# Side-chain swaps in a minibinder against cutinase

The target was cutinase from Glomerellales.

Target sequence: MSSVLLGAAMNCPASKVVVGGYSQGAAVAHRSIESLPPVAKDQIVGVLMVGDTQKMQDGSRIFSFPPDRVSFLCNPGDVICDGQLVVLAPHLDYTRRAGEGVGFLASKIGKL

Starting binder: QIKKYKLKDKPKSRNVQGFVIIIDGDGSVTVYLIDDDDDDDKDDDDDEKEYEVLMTFYEKFINVILKKLKEKQ

The two are predicted to dock like this:
């Protein structure tokens, strides 16, 4: 993921970038985004983190990244979001929240 | 594994864990999907629910992008 995000800054410097991650994919987003140079971070207008396996461990944030550009979706009872590696039914029940997550990302893109 | 897609392409992978969407000022959109490419030998009945989660978010968001691009015209 980090190479794709860095490539966007190098090849498409005027672009807006959106990132989404589910479960371990959200953990990958934490590591990939935090390591970016400032110019590449600035292109990322919205990040959606669903059932994030790294949320608790990183303090419910992406390091060195504006918290207002990040949304964390964690169902009640999804203990993955609490730092436990146990897949319970709430971890599999996010499709009903797609409108909420997409609404957040749409608001961060604004008008094109 | 990271795979590149065009905006209107439908990914064949069922286990998508992440996406990167790059929206250029000229209306070009590039999509990268992060998937697990090891599902060809799996005999499990539960994977359908897991793989639909992020795909549902992605597909819904792509429709939003398409609408915004039409409004720009």
């Amino acid at each position: 993921m980090s190479s794709v995000l860095l490539g966007a800054a190098m090849n498409c410097p005027a672009s807006k970038v959106v990132v989404g991650g589910y479960s371990q994919g959200a953990a990958v987003a934490h590591r990939s985004i935090e390591s970016l140079p400032p110019v590449a971070k600035d292109q990322i207008v919205g990040v959606l983190m669903v059932g994030d396996t790294q949320k608790m461990q990183d303090g419910s944030r992406i390091f060195s990244f504006p918290p207002d550009r990040v949304s964390f979706l964690c169902n009640p009872g999804d203990v993955i979001c609490d730092g436990q590696l146990v897949v319970l039914a709430p971890h599999l029940d996010y499709t009903r929240r797609a409108g909420e997550g997409v609404g957040f990302l749409a608001s961060k893109i604004g008008k094109l | 594994q990271i795979k590149k897609y065009k905006l209107k392409d439908k990914p064949k992978s069922r286990n998508v864990q992440g996406f990167v969407i790059i929206i250029d000022g000229d209306g070009s959109v590039t999509v990268y999907l992060i998937d697990d490419d090891d599902d060809d030998d799996k005999d499990d009945d539960d994977d359908e629910k897991e793989y639909e989660v992020l795909m549902t978010f992605y597909e819904k968001f792509i429709n939003v992008i398409l609408k915004k691009l039409k409004e720009k015209q």

All structures and effects on binding here were computed, not measured, and reflect how a structure prediction model judged the interface.

Round 1. The first variant swapped the binder's I to M at position 23 and E to R at position 50, and it was predicted to bind about as well as the start. M23 kept the backbone hydrogen bond to target K16 and the contacts with I109 and L112, and also lay against K16, V17 and V18. Binder R50 touched target Y22 instead of L92. The extra contacts brought no net gain, so the start remained the running best.

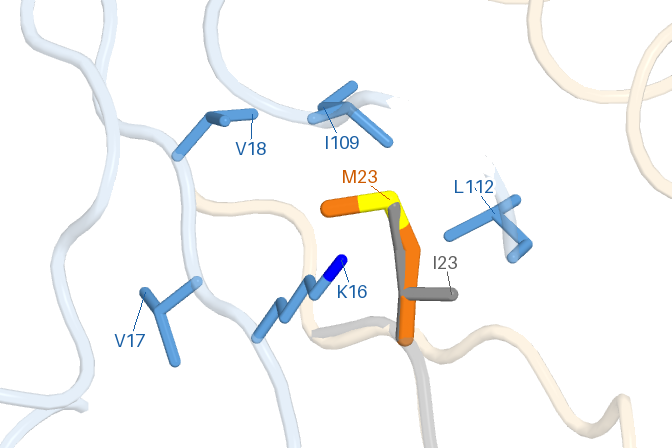
I to M at position 23 beside target K16, V17, V18, I109 and L112, with the old side chain gray, the new one orange and target residues blue. These views use one predicted model apiece and draw its polar contacts as dashes; the description keeps to bonds found in a majority of the models.

Round 2. Swapping V to L at position 20, L to K at position 54 and L to F at position 69 made predicted binding far worse. The original residues had touched target M1, V4 and L5, then G21 and Y22, and L112, respectively. The variant could not be placed reliably, so there were no new contacts to explain the loss.

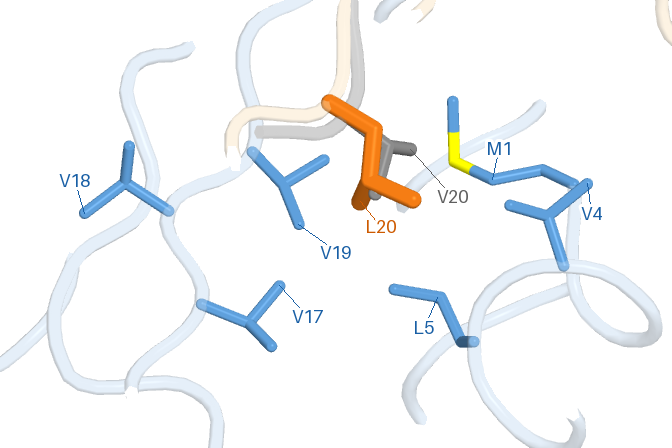
V to L at position 20, near target M1, V4, L5 and V19.

Round 3. With F to E at position 19, K to L at position 60 and F to W at position 61, the binder was expected to bind far less tightly. Both phenylalanines had rested on nonpolar target residues, including L105, and binder K60 had lain along target A98, G99 and V102. Charge or extra bulk may have suited this surface poorly, but no dependable arrangement emerged to show it.

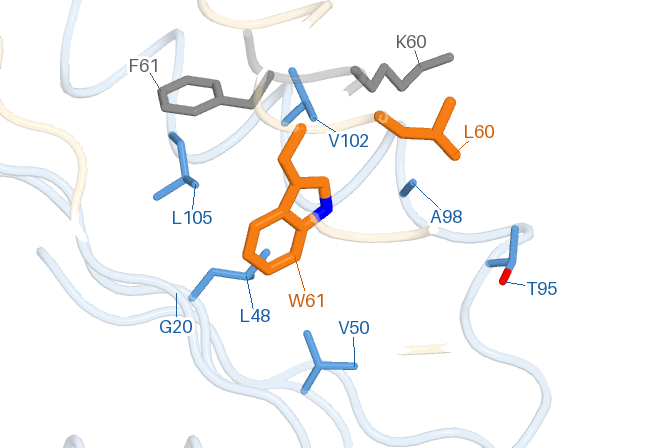
F to W at position 61 and K to L at position 60, near target A98, V102 and L105.

Round 4. Carrying Q to H at position 17, I to T at position 22 and D to N at position 24, the modelled complex appeared about as stable as the running best. Binder H17 preserved the backbone bond to target Y22. Binder T22 only grazed target A8, where isoleucine had packed, and position 24 stayed peripheral. These sites seemed to tolerate polar side chains.

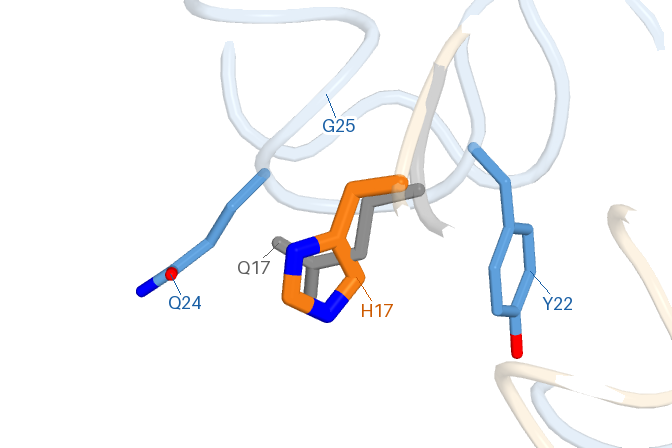
Q to H at position 17, beside target Y22, Q24 and G25.

Round 5. For the variant with F to L at position 19, I to Y at position 21 and I to L at position 22, the prediction was much weaker binding. Binder Y21 and L22 gained packing against target V18 and C12, respectively. However, L19 lost the ring's contacts with target V19, G20 and L105, and binder F57 left target Y94 and R97. The backbone bonds at 19 and 21 survived, suggesting that strand pairing alone was insufficient.

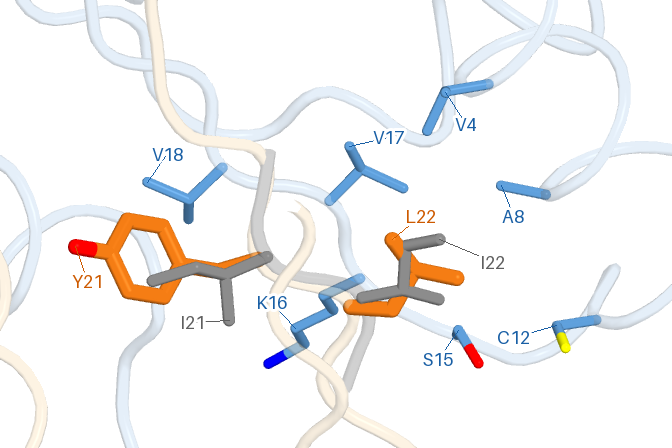
I to L at position 22 and I to Y at position 21, near target A8, C12 and V18.

Round 6. Changing F to M at position 19, D to N at position 24 and F to W at position 57 worsened computed binding. M19 held on to target G20 but lost V19 and L105, while W57 lost target Y94. Binder N24 remained marginal. A new hydrogen bond from binder K72 to the backbone of target L112 apparently did not make up for the missing packing.

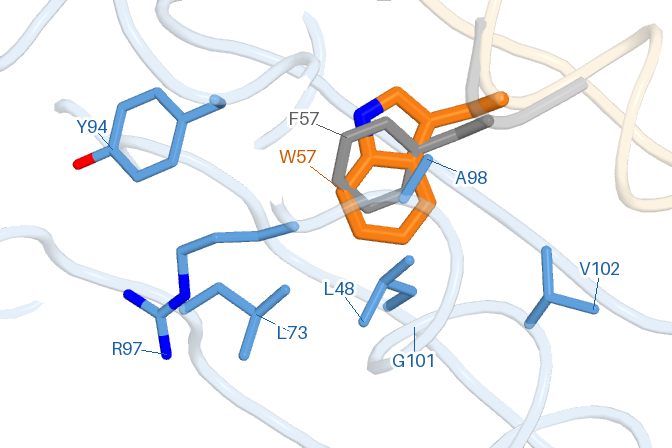
F to W at position 57, among target L48, L73, Y94, R97 and A98.

Round 7. With Q to L at position 17, V to T at position 53 and F to I at position 61, the binder was expected to bind less tightly. L17 reached target G25 and V28 but gave up its backbone bond to Y22, although binder Y58 formed a bond there. T53 lost its packing on target Y22, and I61 lost target V18, L105 and I109. Any of these losses could have contributed.

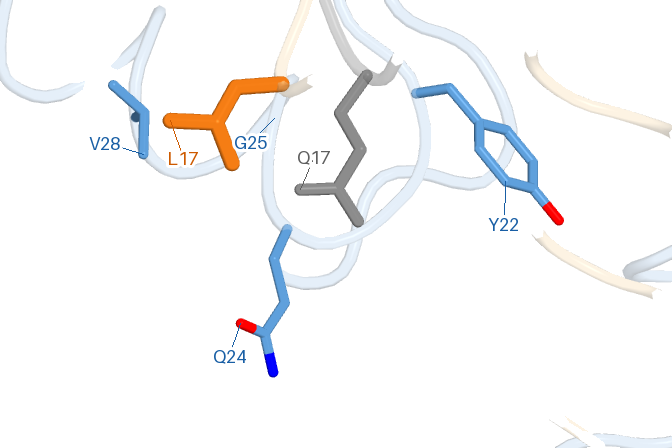
Q to L at position 17, beside target Y22, G25 and V28.

Round 8. Carrying D to A at position 24, E to D at position 50 and F to H at position 61, the modelled complex appeared far less stable than the running best. H61 packed only against target A98, the shorter D50 scarcely reached target L92, and binder F57 lost target L48, L73 and R97. Histidine was plausibly too polar for the patch that phenylalanine had covered.

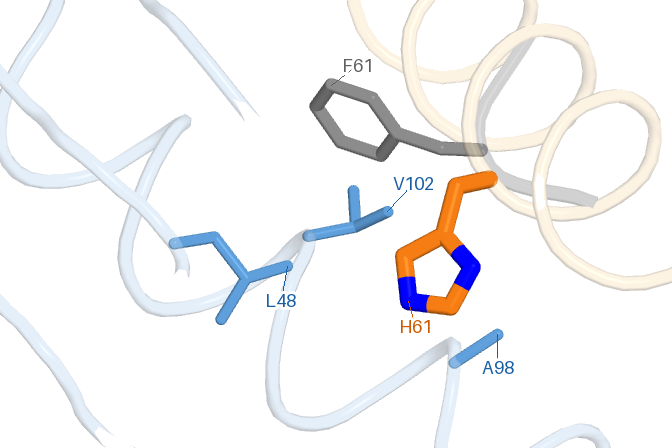
F to H at position 61 near target L48, A98 and V102, with the old binder laid onto the new pose.

Round 9. The next variant had I to W at position 23, D to H at position 24 and Y to L at position 32, and the prediction was weaker binding. H24 gained target C12, but W23 lost target L112 and L32 only brushed target V4. Binder F19 also lost target V19. Tryptophan may have fitted poorly: a larger side chain need not touch more.

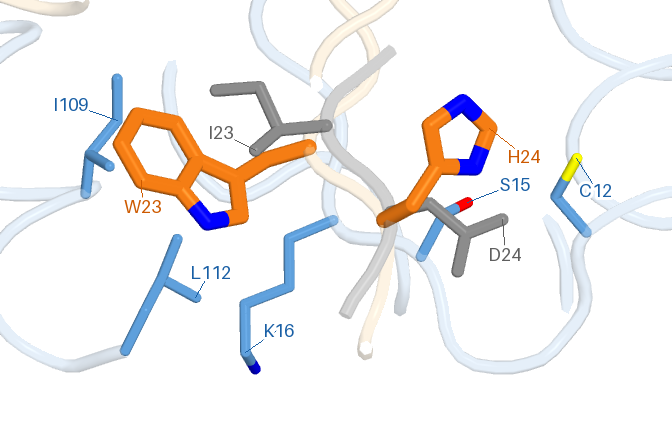
I to W at position 23 and D to H at position 24, near target C12, K16, I109 and L112.

Round 10. Swapping V to M at position 20 and F to M at position 57 left predicted binding about the same. M20 met the same target residues as valine. M57 retained only target V50, Y94 and A98, and binder V64 lost target V102. The ring at 57 thus seemed less essential than its broad contacts implied.

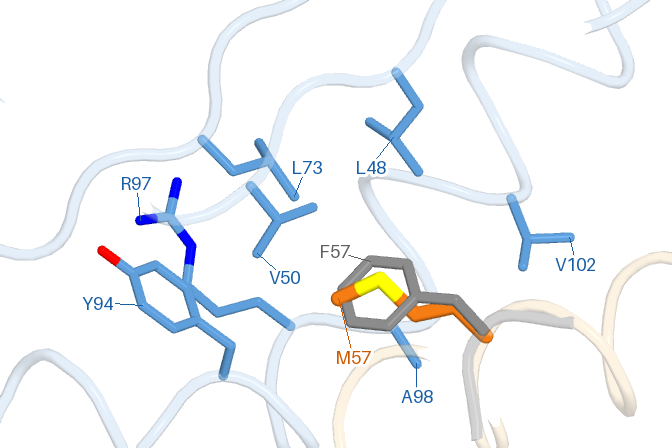
F to M at position 57, among target L48, V50, L73, Y94 and A98.

Round 11. With Q to V at position 17 and E to M at position 50, the binder was expected to bind more tightly. Binder V17 kept the backbone bond to target Y22 and added packing on G25. M50 bridged target Y22 and L92, where glutamate had met only L92, and binder I2 gained target M1. Valine favors strands and methionine adapts well to nonpolar surfaces, so either could have helped. Both were carried forward in the new running best.

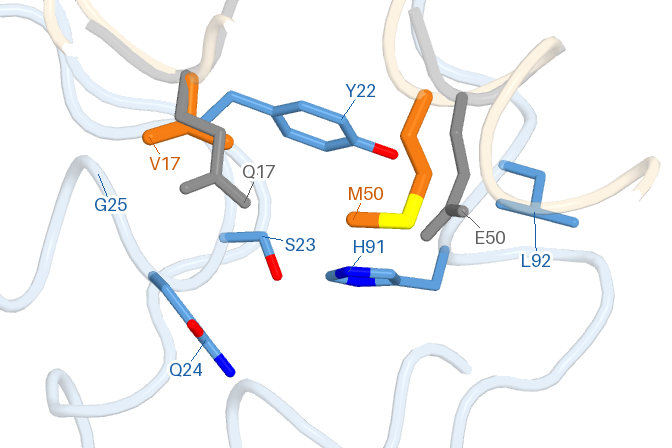
Q to V at position 17 and E to M at position 50, near target Y22, G25 and L92.

Round 12. Carrying I to Y at position 23, D to S at position 36 and K to Y at position 60, the modelled complex appeared less stable than the running best. Y23 lost target I109, S36 made no lasting contact, and Y60 kept lysine's partners. Binder I2 lost target M1 and V4, and F19 lost target V19. A ring at 23 may again have disturbed the fit.

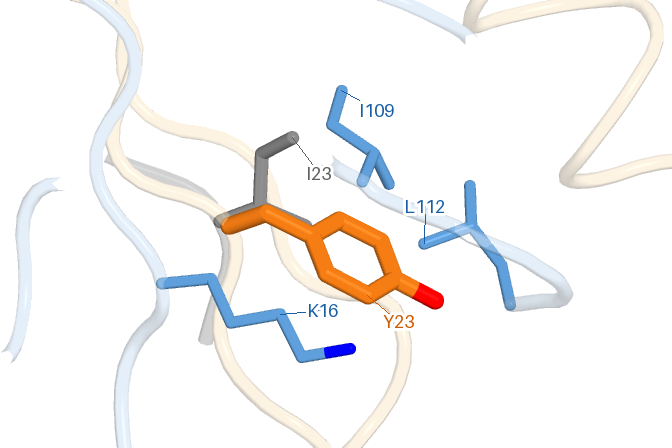
I to Y at position 23, beside target K16, I109 and L112.

Round 13. For Y to N at position 32 with V to L at position 53, the prediction was far weaker binding. N32 still touched target V4, while L53 kept target Y22 and Y94 but lost T95. Binder I2 came away from target M1 and V4, and M50 from target L92, so the damage may have spread beyond the swapped sites.

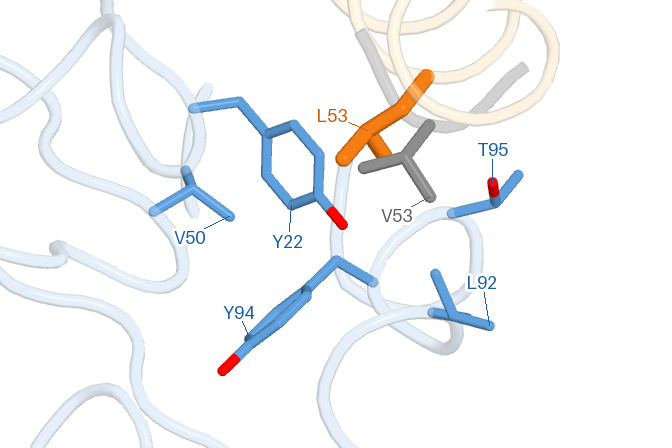
V to L at position 53, near target Y22, L92, Y94 and T95.

Round 14. Changing I to T at position 23 and F to E at position 61 made computed binding far worse. T23 and E61 added hydrogen bonds to the target backbone at K16 and V102, respectively. Yet T23 lost target I109 and L112, and E61 lost target V18, L105 and I109. The bonds probably could not repay the lost nonpolar packing and the cost of drawing polar groups out of water.

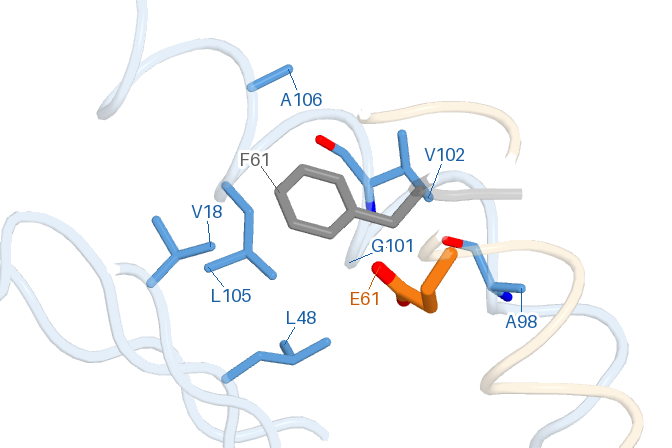
F to E at position 61, among target V18, G101, V102 and L105.

Round 15. With V to E at position 20, F to L at position 61 and L to I at position 69, the binder was expected to bind more tightly. E20 kept target V4 and L5 and exchanged M1 for V19. L61 retained target V102 and L105, while the ring's other partners, V18 and I109, were picked up by binder I21 and I65. I69 only skimmed target L112. Shared coverage of the nonpolar patch may have helped, though no swap was isolated. All three joined the running best.

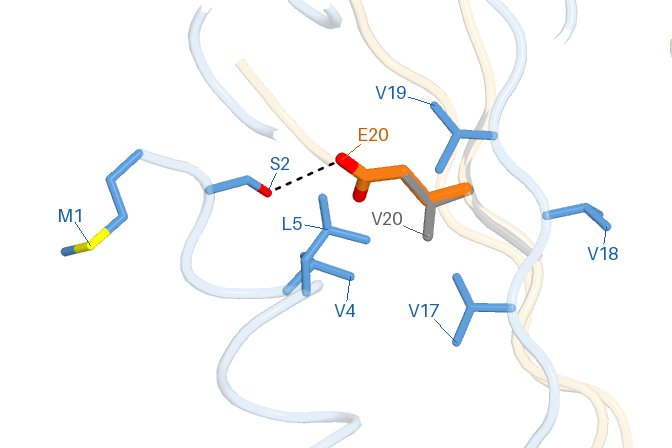
V to E at position 20, near target M1, V4, L5 and V19.

Round 16. Carrying E to K at position 52, L to M at position 54 and K to Q at position 72, the modelled complex appeared less stable than the running best. The three sites stayed beside target T95, Y22 and L112, respectively, and Q72 added a hydrogen bond to the L112 backbone. The contacts did not explain the decline.

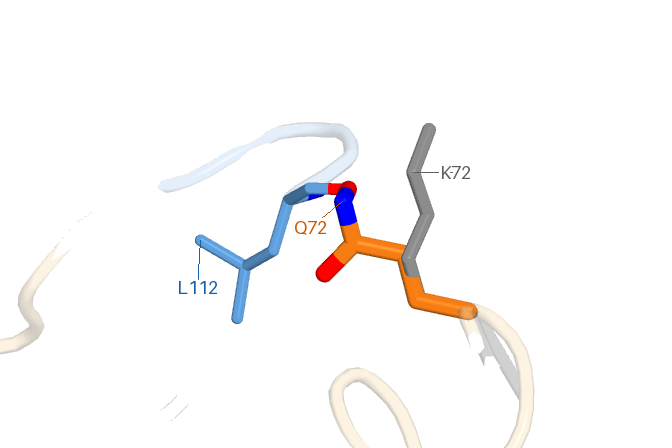
K to Q at position 72, beside target L112.

Round 17. The variant with I to Y at position 23 and I to V at position 69 was predicted to bind far worse. Y23 gained packing on target K16 but again lost I109. Binder V69, like isoleucine, hardly reached target L112, which made the tyrosine the likelier cause.

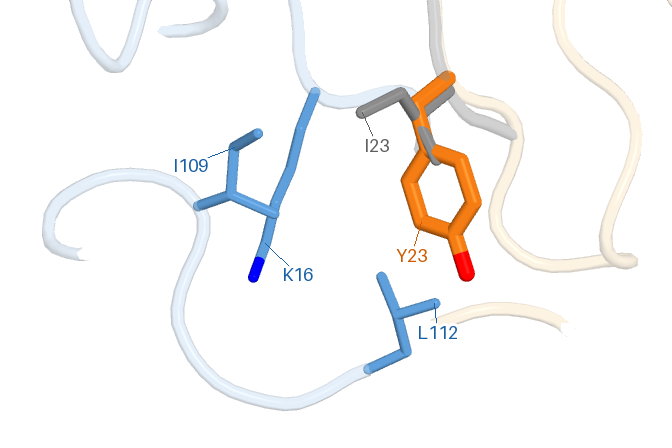
I to Y at position 23, with target K16, I109 and L112.

Round 18. Swapping G to P at position 25, D to V at position 46 and F to I at position 57 left predicted binding essentially unchanged. P25 gained target A14, and V46 kept target L92. I57 retained only target A98, and binder K60 lost target G99 and V102. Either position 57 was forgiving or the other swaps compensated. None was carried forward.

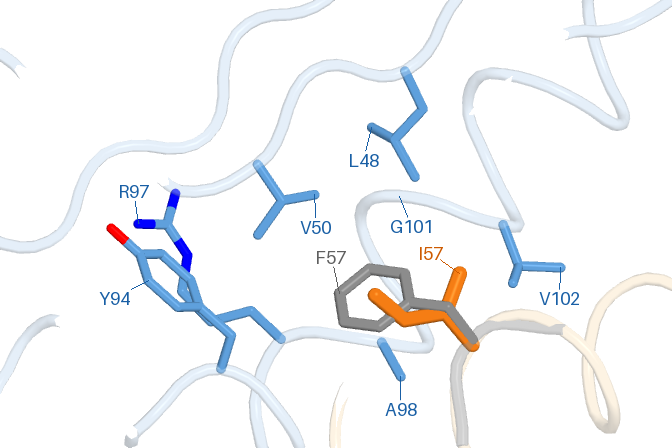
F to I at position 57, among target L48, V50, Y94, R97 and A98.

Round 19. With F to M at position 19 and I to L at position 21, the binder was expected to bind far less tightly. Both backbone bonds persisted, but M19 lost packing on target V19, G20 and L105, and L21 on target V18. Binder L54 also left target Y22. The paired strand again seemed to need its side-chain contacts.

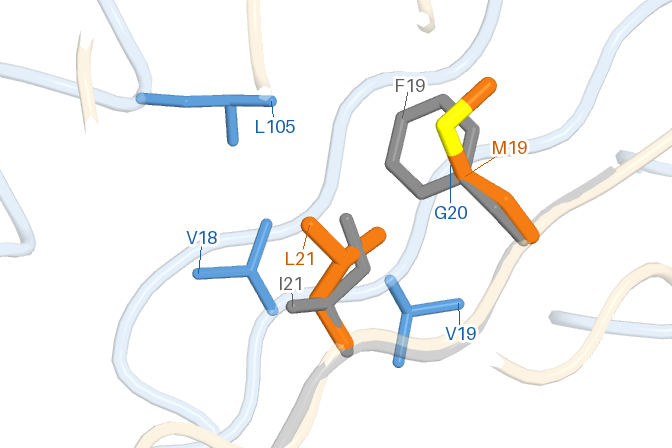
F to M at position 19 and I to L at position 21, near target V18, V19, G20 and L105.

The best design overall came from round 15 and had a confidently predicted interface. It combined Q to V at position 17, V to E at position 20, E to M at position 50, F to L at position 61 and L to I at position 69.

Final binder: QIKKYKLKDKPKSRNVVGFEIIIDGDGSVTVYLIDDDDDDDKDDDDDEKMYEVLMTFYEKLINVILKKIKEKQ

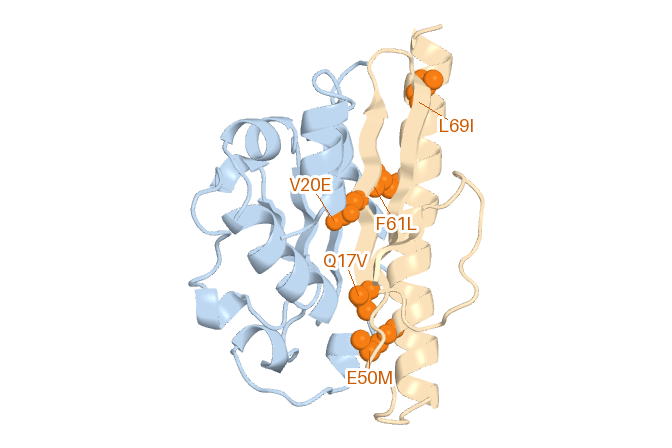
The final complex, with the target pale blue, the binder pale orange and side chains that differ from the start as orange spheres.

The predictions favored a binder strand whose positions 17, 19, 21 and 23 paired with the target backbone at Y22, G20, V18 and K16. The preferred side chains were nonpolar: valine at 17, phenylalanine at 19 and isoleucine at 21 and 23. Position 20 accepted glutamate. On the binder helix, they favored methionine at 50, spanning target Y22 and L92, and leucine at 61, against target V102 and L105. Position 57 tolerated smaller nonpolar residues.

They disfavored replacing binder F19, putting an aromatic residue or threonine at 23, and putting a polar or charged residue at 61, where variants with isoleucine or tryptophan also fared worse. New hydrogen bonds were a poor trade for nonpolar packing. Because swaps always came in groups, each of these preferences remained an inference.